# Nanobody substitutions against the molybdopterin synthase catalytic subunit

The binder, a nanobody, covers a mostly helical surface of the bacterial molybdopterin synthase catalytic subunit, where nonpolar side chains lie among charged and polar ones. All structures and binding effects described here come from computation, and none has been measured.

Target: MTDLNALVAKIKKETDPDKVGMIVCHNGVVRGTTRAGEKAEFLEIDADWNAWREIIAEMRQAPGISAVEAHLFTGRRQVGDDVMLVAVAGDIRENVFPVFETTVNRLKKEAVRKKEGLSPVR

Starting nanobody: QVQLVEYGGGSVQAGGYLRLSCVASGSLFVLYTIGWYRQAPGKERELVASIDYRDITNYADSVKGRFTISRDNAKNTVYLQMNSLKPEDTAVYYCAARWPSSKEPDYWGQGTQVTVSS

Backbone model:
């Protein structure tokens, strides 16, 4: 079962502890309302895997970064289900926070494709 | 390694406008804070405007309301729109890139001359 604990455990096992001062995690879940306030029941998730791999490879090269791990749950996802997991490990927050935010934003904008299934009105 | 090239300099009358471009090559451009600096003869180089990876901007007081910095990550380009130009804006304008944990710019362009005639 893929979850954030699994990603964090992998990072700690595979990285140099002298170089890792923090791990920052994103656990995206299906929300029951859209950004416009509409009632939602599910998401359909797919990916451009070439874009996904390219973004992660680029972010891994950033100064002070020891790991970038990510997982996408594809297919139909119900409210409360996980959608995307991201974990970024590195030396200090001044390096890790910008890379973490950029990784999440770029994956969502450039690689993840999603469609919302809305609840019927009344 | 990031390489920066400035475009769009030239001569213009006071009250005119110019648009500078900073075209970057290299990886991780989207994470750099990009700044426009200027240096007039006999003066120290000063920050004019900057834009960070979150698109948060900062401006020198002398240019607020007249200059606008913007970023197009698809083209690896940062722009400086300079309106209501004054003779005091005459300088060599430099593009610079600063990594978030750096205290000073890591990379500099070669500069482009802006001349504003009265």
């Amino acid at each position: 079962m893929t979850d954030l604990n699994a990603l964090v455990a992998k990072i700690k096992k595979e990285t140099d502890p002298d170089k890792v001062g923090m791990i920052v995690c994103h656990n995206g879940v299906v929300r029951g309302t859209t950004r416009a306030g509409e009632k939602a029941e599910f998401l359909e998730i797919d990916a451009d895997w070439n874009a996904w791999r390219e973004i992660i490879a680029e972010m891994r090269q950033a100064p002070g970064i020891s790991a970038v791990e990510a997982h996408l749950f594809t297919g139909r996802r119900q409210v409360g289900d996980d959608v995307m997991l991201v974990a970024v490990a590195g030396d200090i927050r001044e390096n890790v926070f910008p890379v973490f935010e950029t990784t999440v934003n770029r994956l969502k904008k450039e690689a993840v494709r999603k469609k919302e299934g809305l609840s019927p009105v009344r | 390694q990031v390489q920066l090239v400035e475009y769009g300099g030239g001569s213009v009358q006071a009250g005119g406008y110019l648009r500078l471009s900073c075209v970057a090559s290299g990886s991780l451009f989207v994470l750099y804070t990009i700044g426009w600096y200027r240096q007039a003869p006999g003066k120290e180089r000063e920050l004019v405007a900057s834009i960070d990876y979150r698109d948060i901007t900062n401006y020198a007081d002398s240019v607020k309301g007249r200059f606008t910095i913007s970023r197009d990550n698809a083209k690896n380009t940062v722009y400086l729109q300079m309106n209501s130009l004054k003779p005091e804006d005459t300088a060599v304008y430099y593009c610079a890139a600063r990594w978030p944990s750096s205290k000073e710019p890591d990379y500099w362009g070669q500069g482009t001359q802006v001349t504003v005639s009265s």

Numbering is sequential along each chain, without an antibody scheme. Substituted residues always belong to the binder, and the partners they touch belong to the target. The starting design is the first running best.

1. The first candidate combines L31→V in CDR1 with W99→V and P100→F in CDR3. L31 rests on target M59, P98, V99 and T102; W99 covers A62 and P63 and hydrogen-bonds to N95; P100 touches P98. Computed binding goes down sharply, and no reliable placement emerges. Shrinking two nonpolar side chains while enlarging a third probably spoils the fit.

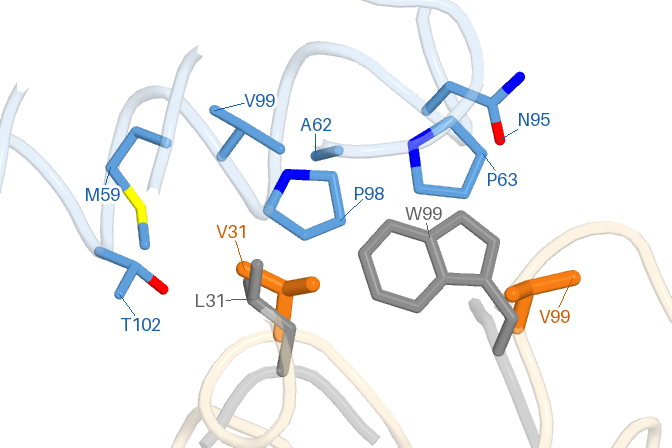
L31→V and W99→V near target M59, P63, N95 and V99, with old side chains gray, new ones orange and target residues blue. In every panel, a dashed line is a polar contact in that particular model; the text follows the consensus of the predictions, so the two can differ.

2. L31→N accompanies Y53→E in CDR2, where the tyrosine lies against target P98 and hydrogen-bonds to E101. The predicted effect is strongly negative, and the binding position is uncertain. Asparagine likely suits the nonpolar patch poorly, and glutamate may repel target E101.

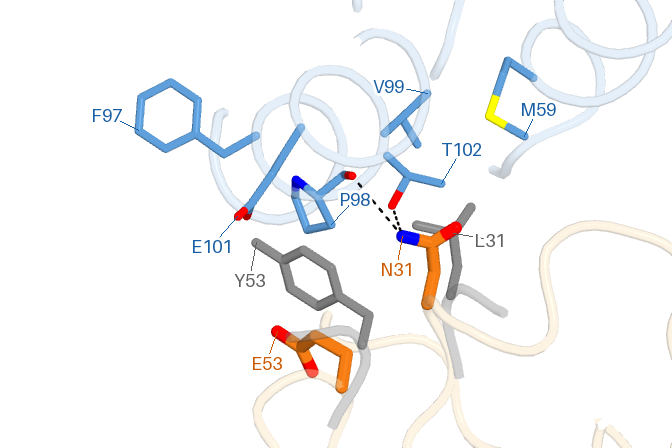
L31→N and Y53→E beside target M59, P98 and E101.

3. L31→G and Y53→S alter the same two residues, both in contact with target P98. The modelled interaction gets much weaker, with no dependable pose. Such small residues presumably leave the patch uncovered.

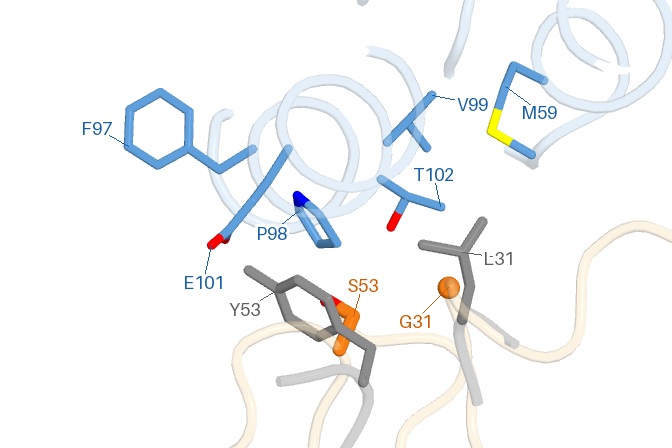
L31→G and Y53→S with target P98, V99 and E101.

4. S27→K changes a CDR1 serine that grazes target E58 and Q61, while L31→I reshapes the leucine on the nonpolar patch. Computed binding goes up, and this becomes the running best. K27 hydrogen-bonds to Q61, I31 keeps M59, V99 and T102 but leaves P98, and binder W99 gains target V99. The added bond or a snugger fit could be responsible.

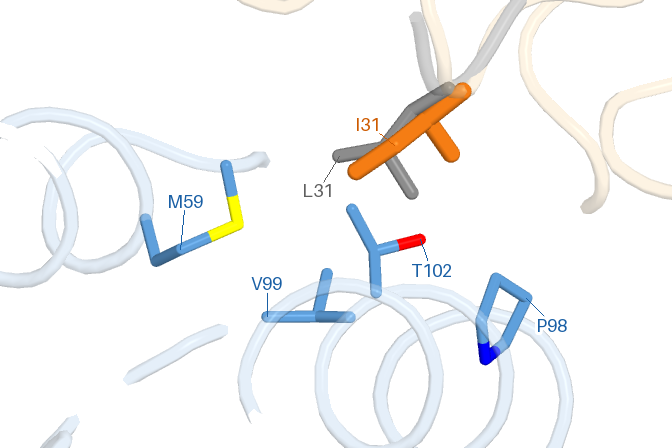
L31→I among target M59, P98, V99 and T102.

5. K27→S replaces the lysine bonded to target Q61, and S101→P replaces a CDR3 serine that touches E94 and hydrogen-bonds to N95. The pair is expected to hurt badly. S27 lies against E58 and P101 against E94, but both hydrogen bonds are gone. Proline has no hydroxyl and may also distort the loop.

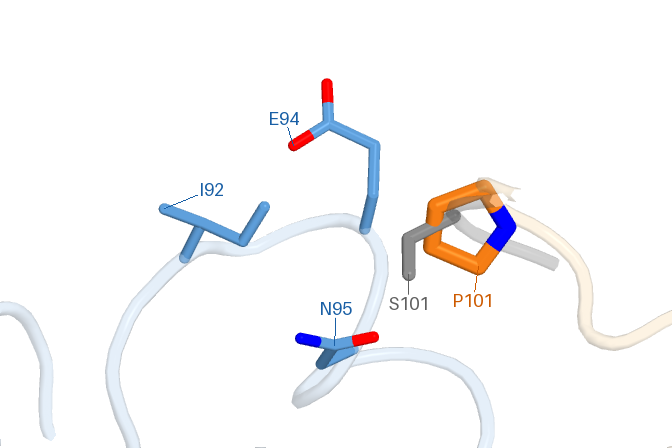
S101→P near target I92, E94 and N95.

6. I31→T and W99→F change the two residues sharing target V99, the tryptophan also bonding to N95. The modelled interaction is far weaker, and its geometry is unresolved. Threonine offers less nonpolar surface and phenylalanine lacks the indole NH, so either may contribute.

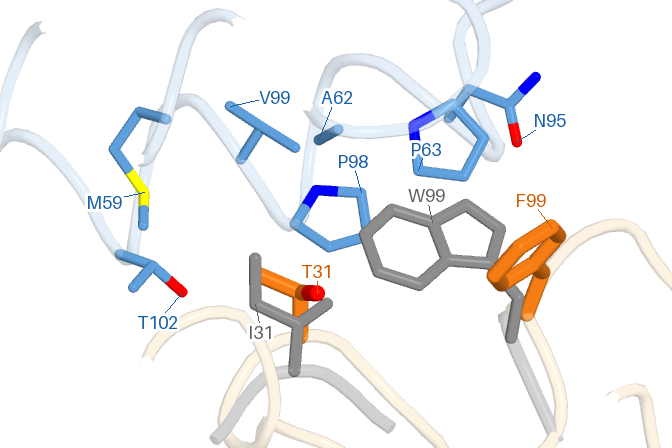
I31→T and W99→F with target P63, N95, V99 and T102.

7. L28→Q alters a CDR1 leucine that lies on target E58, M59 and A62 and makes a backbone hydrogen bond to E58. Y53→F alters the ring against P98 and E101. Computed binding falls steeply. Q28 bonds to the E58 backbone but loses the packing, and F53 retains only P98. Binder I31 also leaves M59, and S101 leaves E94. Lost nonpolar cover around M59 is a plausible cause.

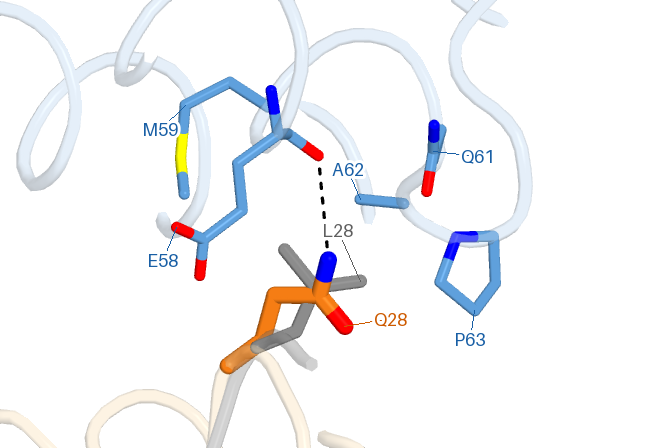
L28→Q beside target E58, M59 and A62.

8. This candidate carries V30→E in CDR1, Y53→M, and R98→K in CDR3. V30 only brushes target T102, Y53 touches P98 and E101, and R98 has no lasting partner. Computed binding is essentially unchanged, and the running best stands. E30 meets T102 and forms a salt bridge with R106, M53 touches only P98, and K98 stays clear of the target. Binder K27 gains E58 while I31 loses M59, so gains and losses may cancel.

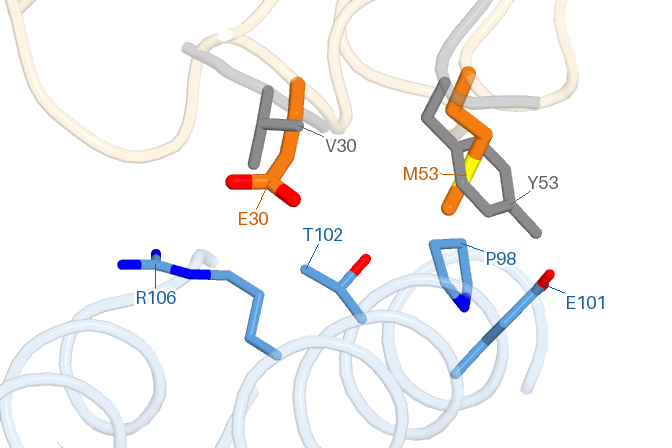
V30→E and Y53→M with target P98, E101, T102 and R106.

9. Y53→D and S101→H replace the tyrosine on target P98 and E101 and the serine bonded to N95. The predicted effect is severely negative, with no settled binding mode. Aspartate may repel E101, and histidine may be too large for the serine's place.

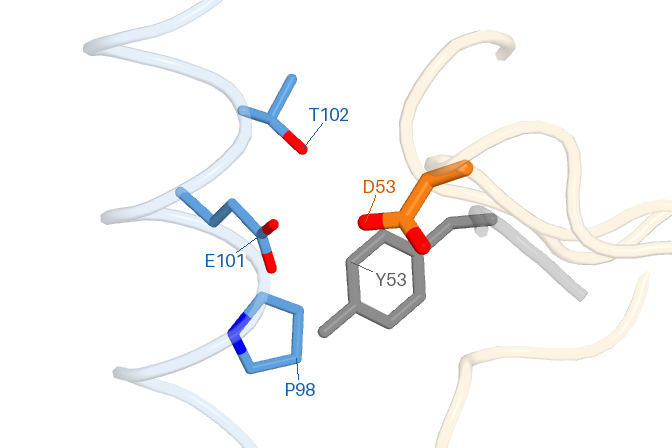
Y53→D near target P98, E101 and T102.

10. V30→E and Y53→M return, at the positions by target T102 and P98, now with R54→H in CDR2, where arginine forms a salt bridge with E101. The modelled interaction gets stronger, and all three enter the running best. E30 pairs with R106, M53 covers P98, and H54 both hydrogen-bonds to E101 and lies against it. Binder I31 trades M59 for P98, K27 gains E58, and S101 leaves E94. Comparison with candidate 8 suggests that histidine fits well here, although the two also differ at binder position 98.

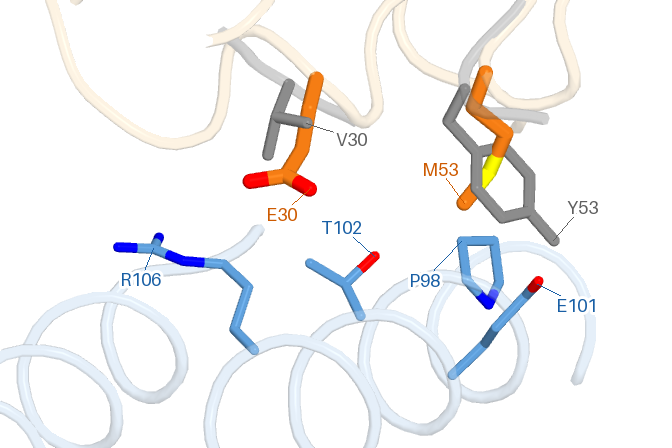
Y53→M and V30→E alongside target P98, T102 and R106.

11. E30→D, I31→A and S101→Y come together. E30 touches target T102 and R106, I31 covers P98, V99 and T102, and S101 bonds to N95. Computed binding drops a long way. D30 keeps the salt bridge, but A31 reaches only P98, and Y101 exchanges the N95 bond for contact with E94. Binder K27 takes over the E58 backbone bond from L28 and approaches I55 and the like-charged R106, suggesting that CDR1 shifts.

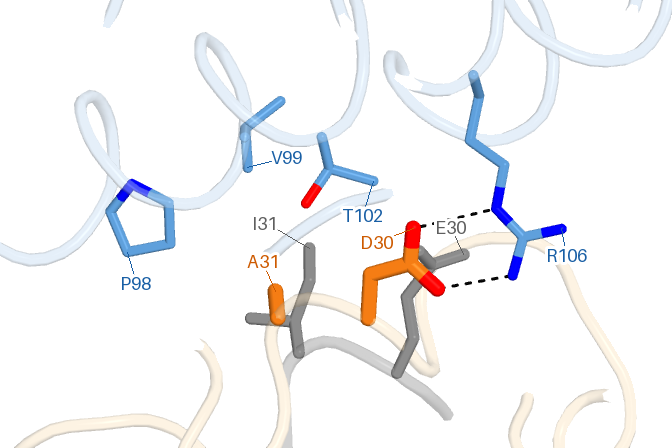
E30→D and I31→A with target P98, V99, T102 and R106.

12. E30→P replaces the partner of target R106, while I31→L and H54→R restore the starting residues on the nonpolar patch and at E101. The set is expected to hurt greatly. L31 keeps the same partners and R54 regains its salt bridge, but P30 makes no stable contact, and binder L28 loses E58 and M59. Proline may be bending CDR1 away.

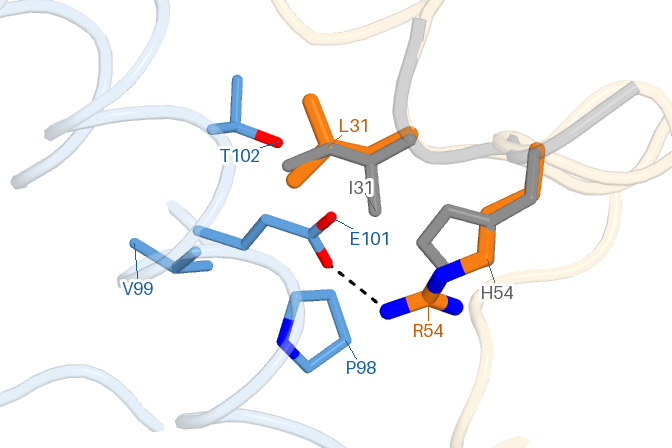
I31→L and H54→R near target P98, V99, E101 and T102.

13. L28→N changes the leucine on target E58, M59 and A62, and P100→L changes the proline on P98. The modelled interaction weakens drastically, leaving no trustworthy pose. Asparagine probably covers the patch poorly, and CDR3 may need proline's rigidity.

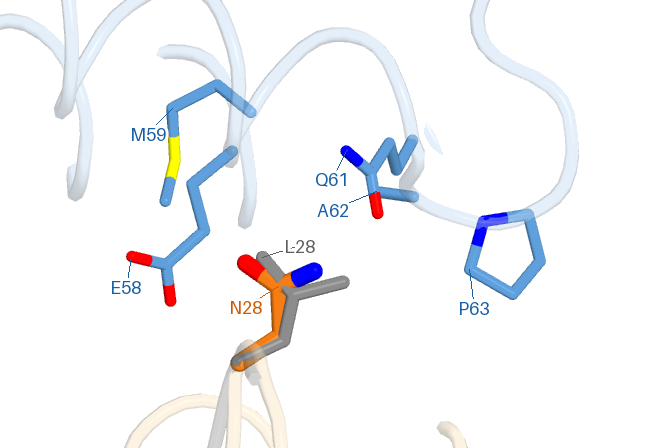
L28→N beside target E58, M59 and A62.

14. K27→A, E30→D and W99→Y alter the lysine on target E58, the glutamate paired with R106, and the tryptophan spanning A62, P63, N95 and V99. Computed binding goes down. A27 still touches E58, D30 only skims T102 and R106, and Y99 keeps just P63. The shorter acid and smaller ring likely have too little reach here.

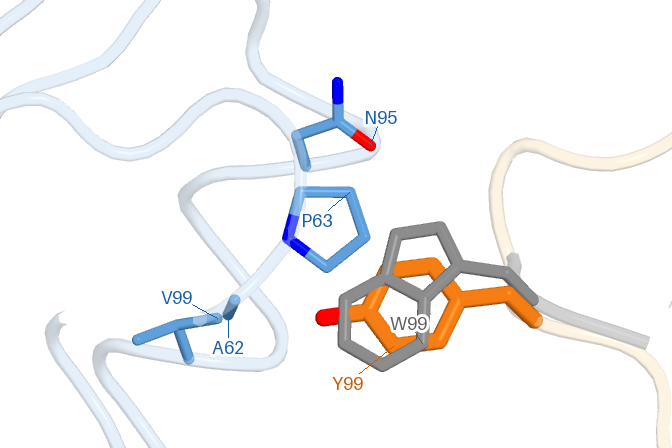
W99→Y with target A62, P63, N95 and V99.

15. I31→D, M53→F and H54→T replace two residues on target P98 and the histidine bonded to E101. The predicted effect is heavily negative, and the binder cannot be placed with confidence. A charge on the nonpolar patch is the likeliest liability, though it is not tested alone.

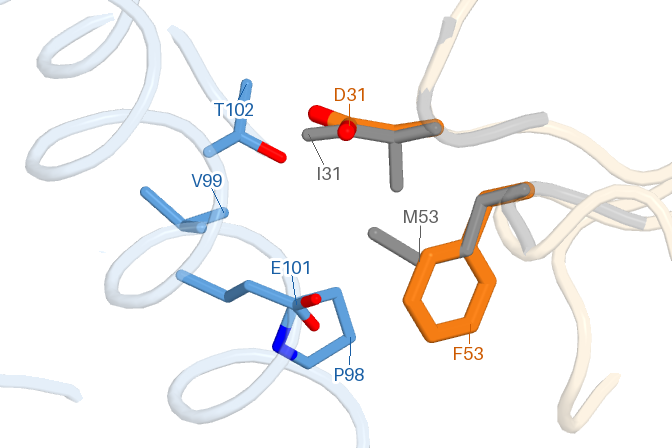
I31→D and M53→F overlaid on the earlier design's pose, near target P98, V99 and E101.

16. L28→R and I31→T change the CDR1 residues covering target M59 and A62, and P98, V99 and T102, respectively. Computed binding is much lower, with the pose in doubt. Both introduce polar groups where the surface probably prefers hydrocarbon.

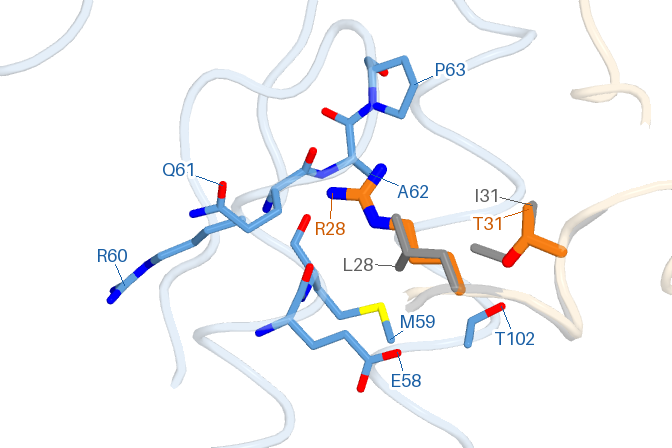
L28→R and I31→T overlaid on the earlier design's pose, near target E58, M59, A62 and T102.

17. K27→P, H54→F and S101→M replace the lysine on target E58 and the residues bonded to E101 and N95. The modelled interaction gets far weaker. P27 touches E58 and Q61, F54 hardly reaches E101, M101 lies on I92 and E94, and binder P100 leaves P98. The new packing apparently cannot repay two lost hydrogen bonds.

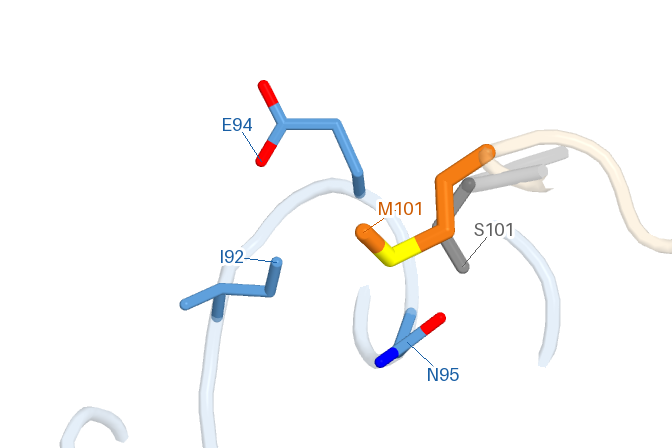
S101→M near target I92, E94 and N95.

18. K27→S and L28→M change neighbours that both touch target E58, with L28 also on M59 and A62. The predicted effect is positive, making this the running best. Both positions keep their partners, including the backbone bond from 28 to E58, while binder E30 loses its R106 salt bridge. The contacts do not explain the gain, though flexible methionine may fit more closely.

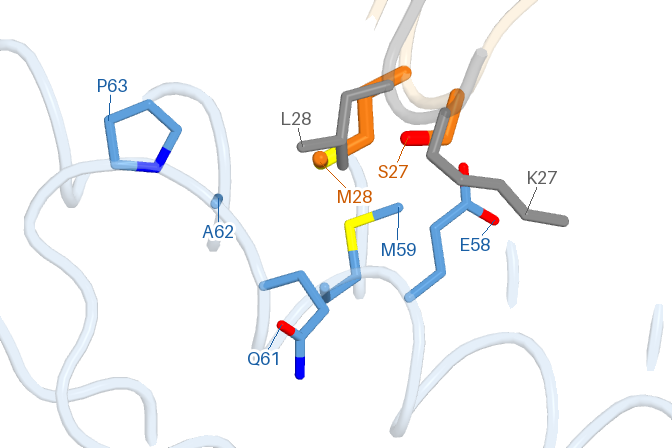
K27→S and L28→M with target E58, M59, Q61 and A62.

19. M28→H, W99→Y and S101→Y replace the methionine on target E58, M59 and A62 and both residues bonded to N95. Computed binding goes down markedly, and no clear pose is found. Disturbing the nonpolar cover and the N95 bonds together is the probable cause.

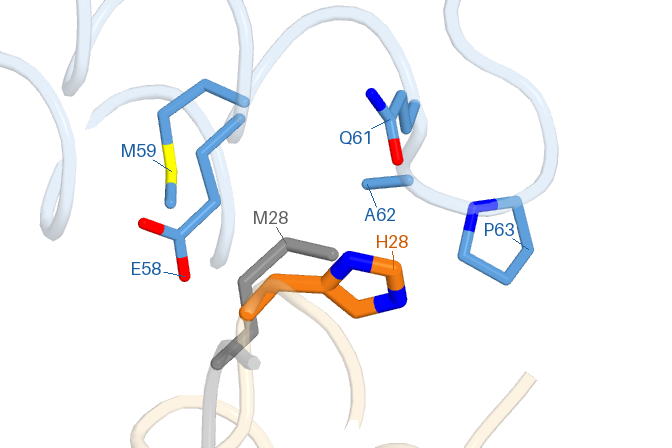
M28→H beside target E58, M59 and A62.

Candidate 18 is the best overall, with a confidently modelled interface and predicted binding far stronger than at the start. It carries L28→M, V30→E, L31→I, Y53→M and R54→H, with position 27 back to serine.

Final nanobody: QVQLVEYGGGSVQAGGYLRLSCVASGSMFEIYTIGWYRQAPGKERELVASIDMHDITNYADSVKGRFTISRDNAKNTVYLQMNSLKPEDTAVYYCAARWPSSKEPDYWGQGTQVTVSS

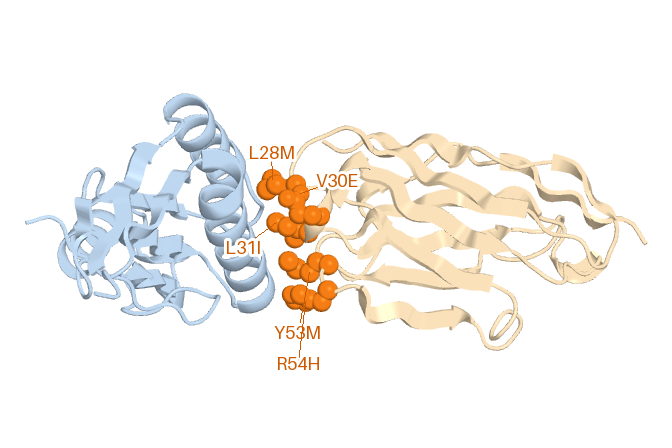
The whole final complex, with the target pale blue, the binder pale orange and side chains that differ from the start as orange spheres.

Because substitutions always came in groups, individual preferences are inferences. The predictions favor sizeable nonpolar side chains at the centre: methionine or leucine at binder 28 over target M59 and A62, with its backbone bonded to E58, and isoleucine or leucine at 31 over P98, V99 and T102. In CDR3 they favor keeping W99, P100 and S101, which together cover target A62, P63, P98 and V99 and bond twice to N95.

At the edge, they favor methionine or tyrosine at binder 53 against P98, and a hydrogen-bond donor such as histidine at 54 facing E101. Glutamate suits 30, though its salt bridge appears dispensable, and 27 accepts serine or lysine. The predictions argue against polar or charged residues at 28, small or polar ones at 31, acids at 53, prolines in CDR1, smaller side chains at 99, and proline or bulky residues at 101.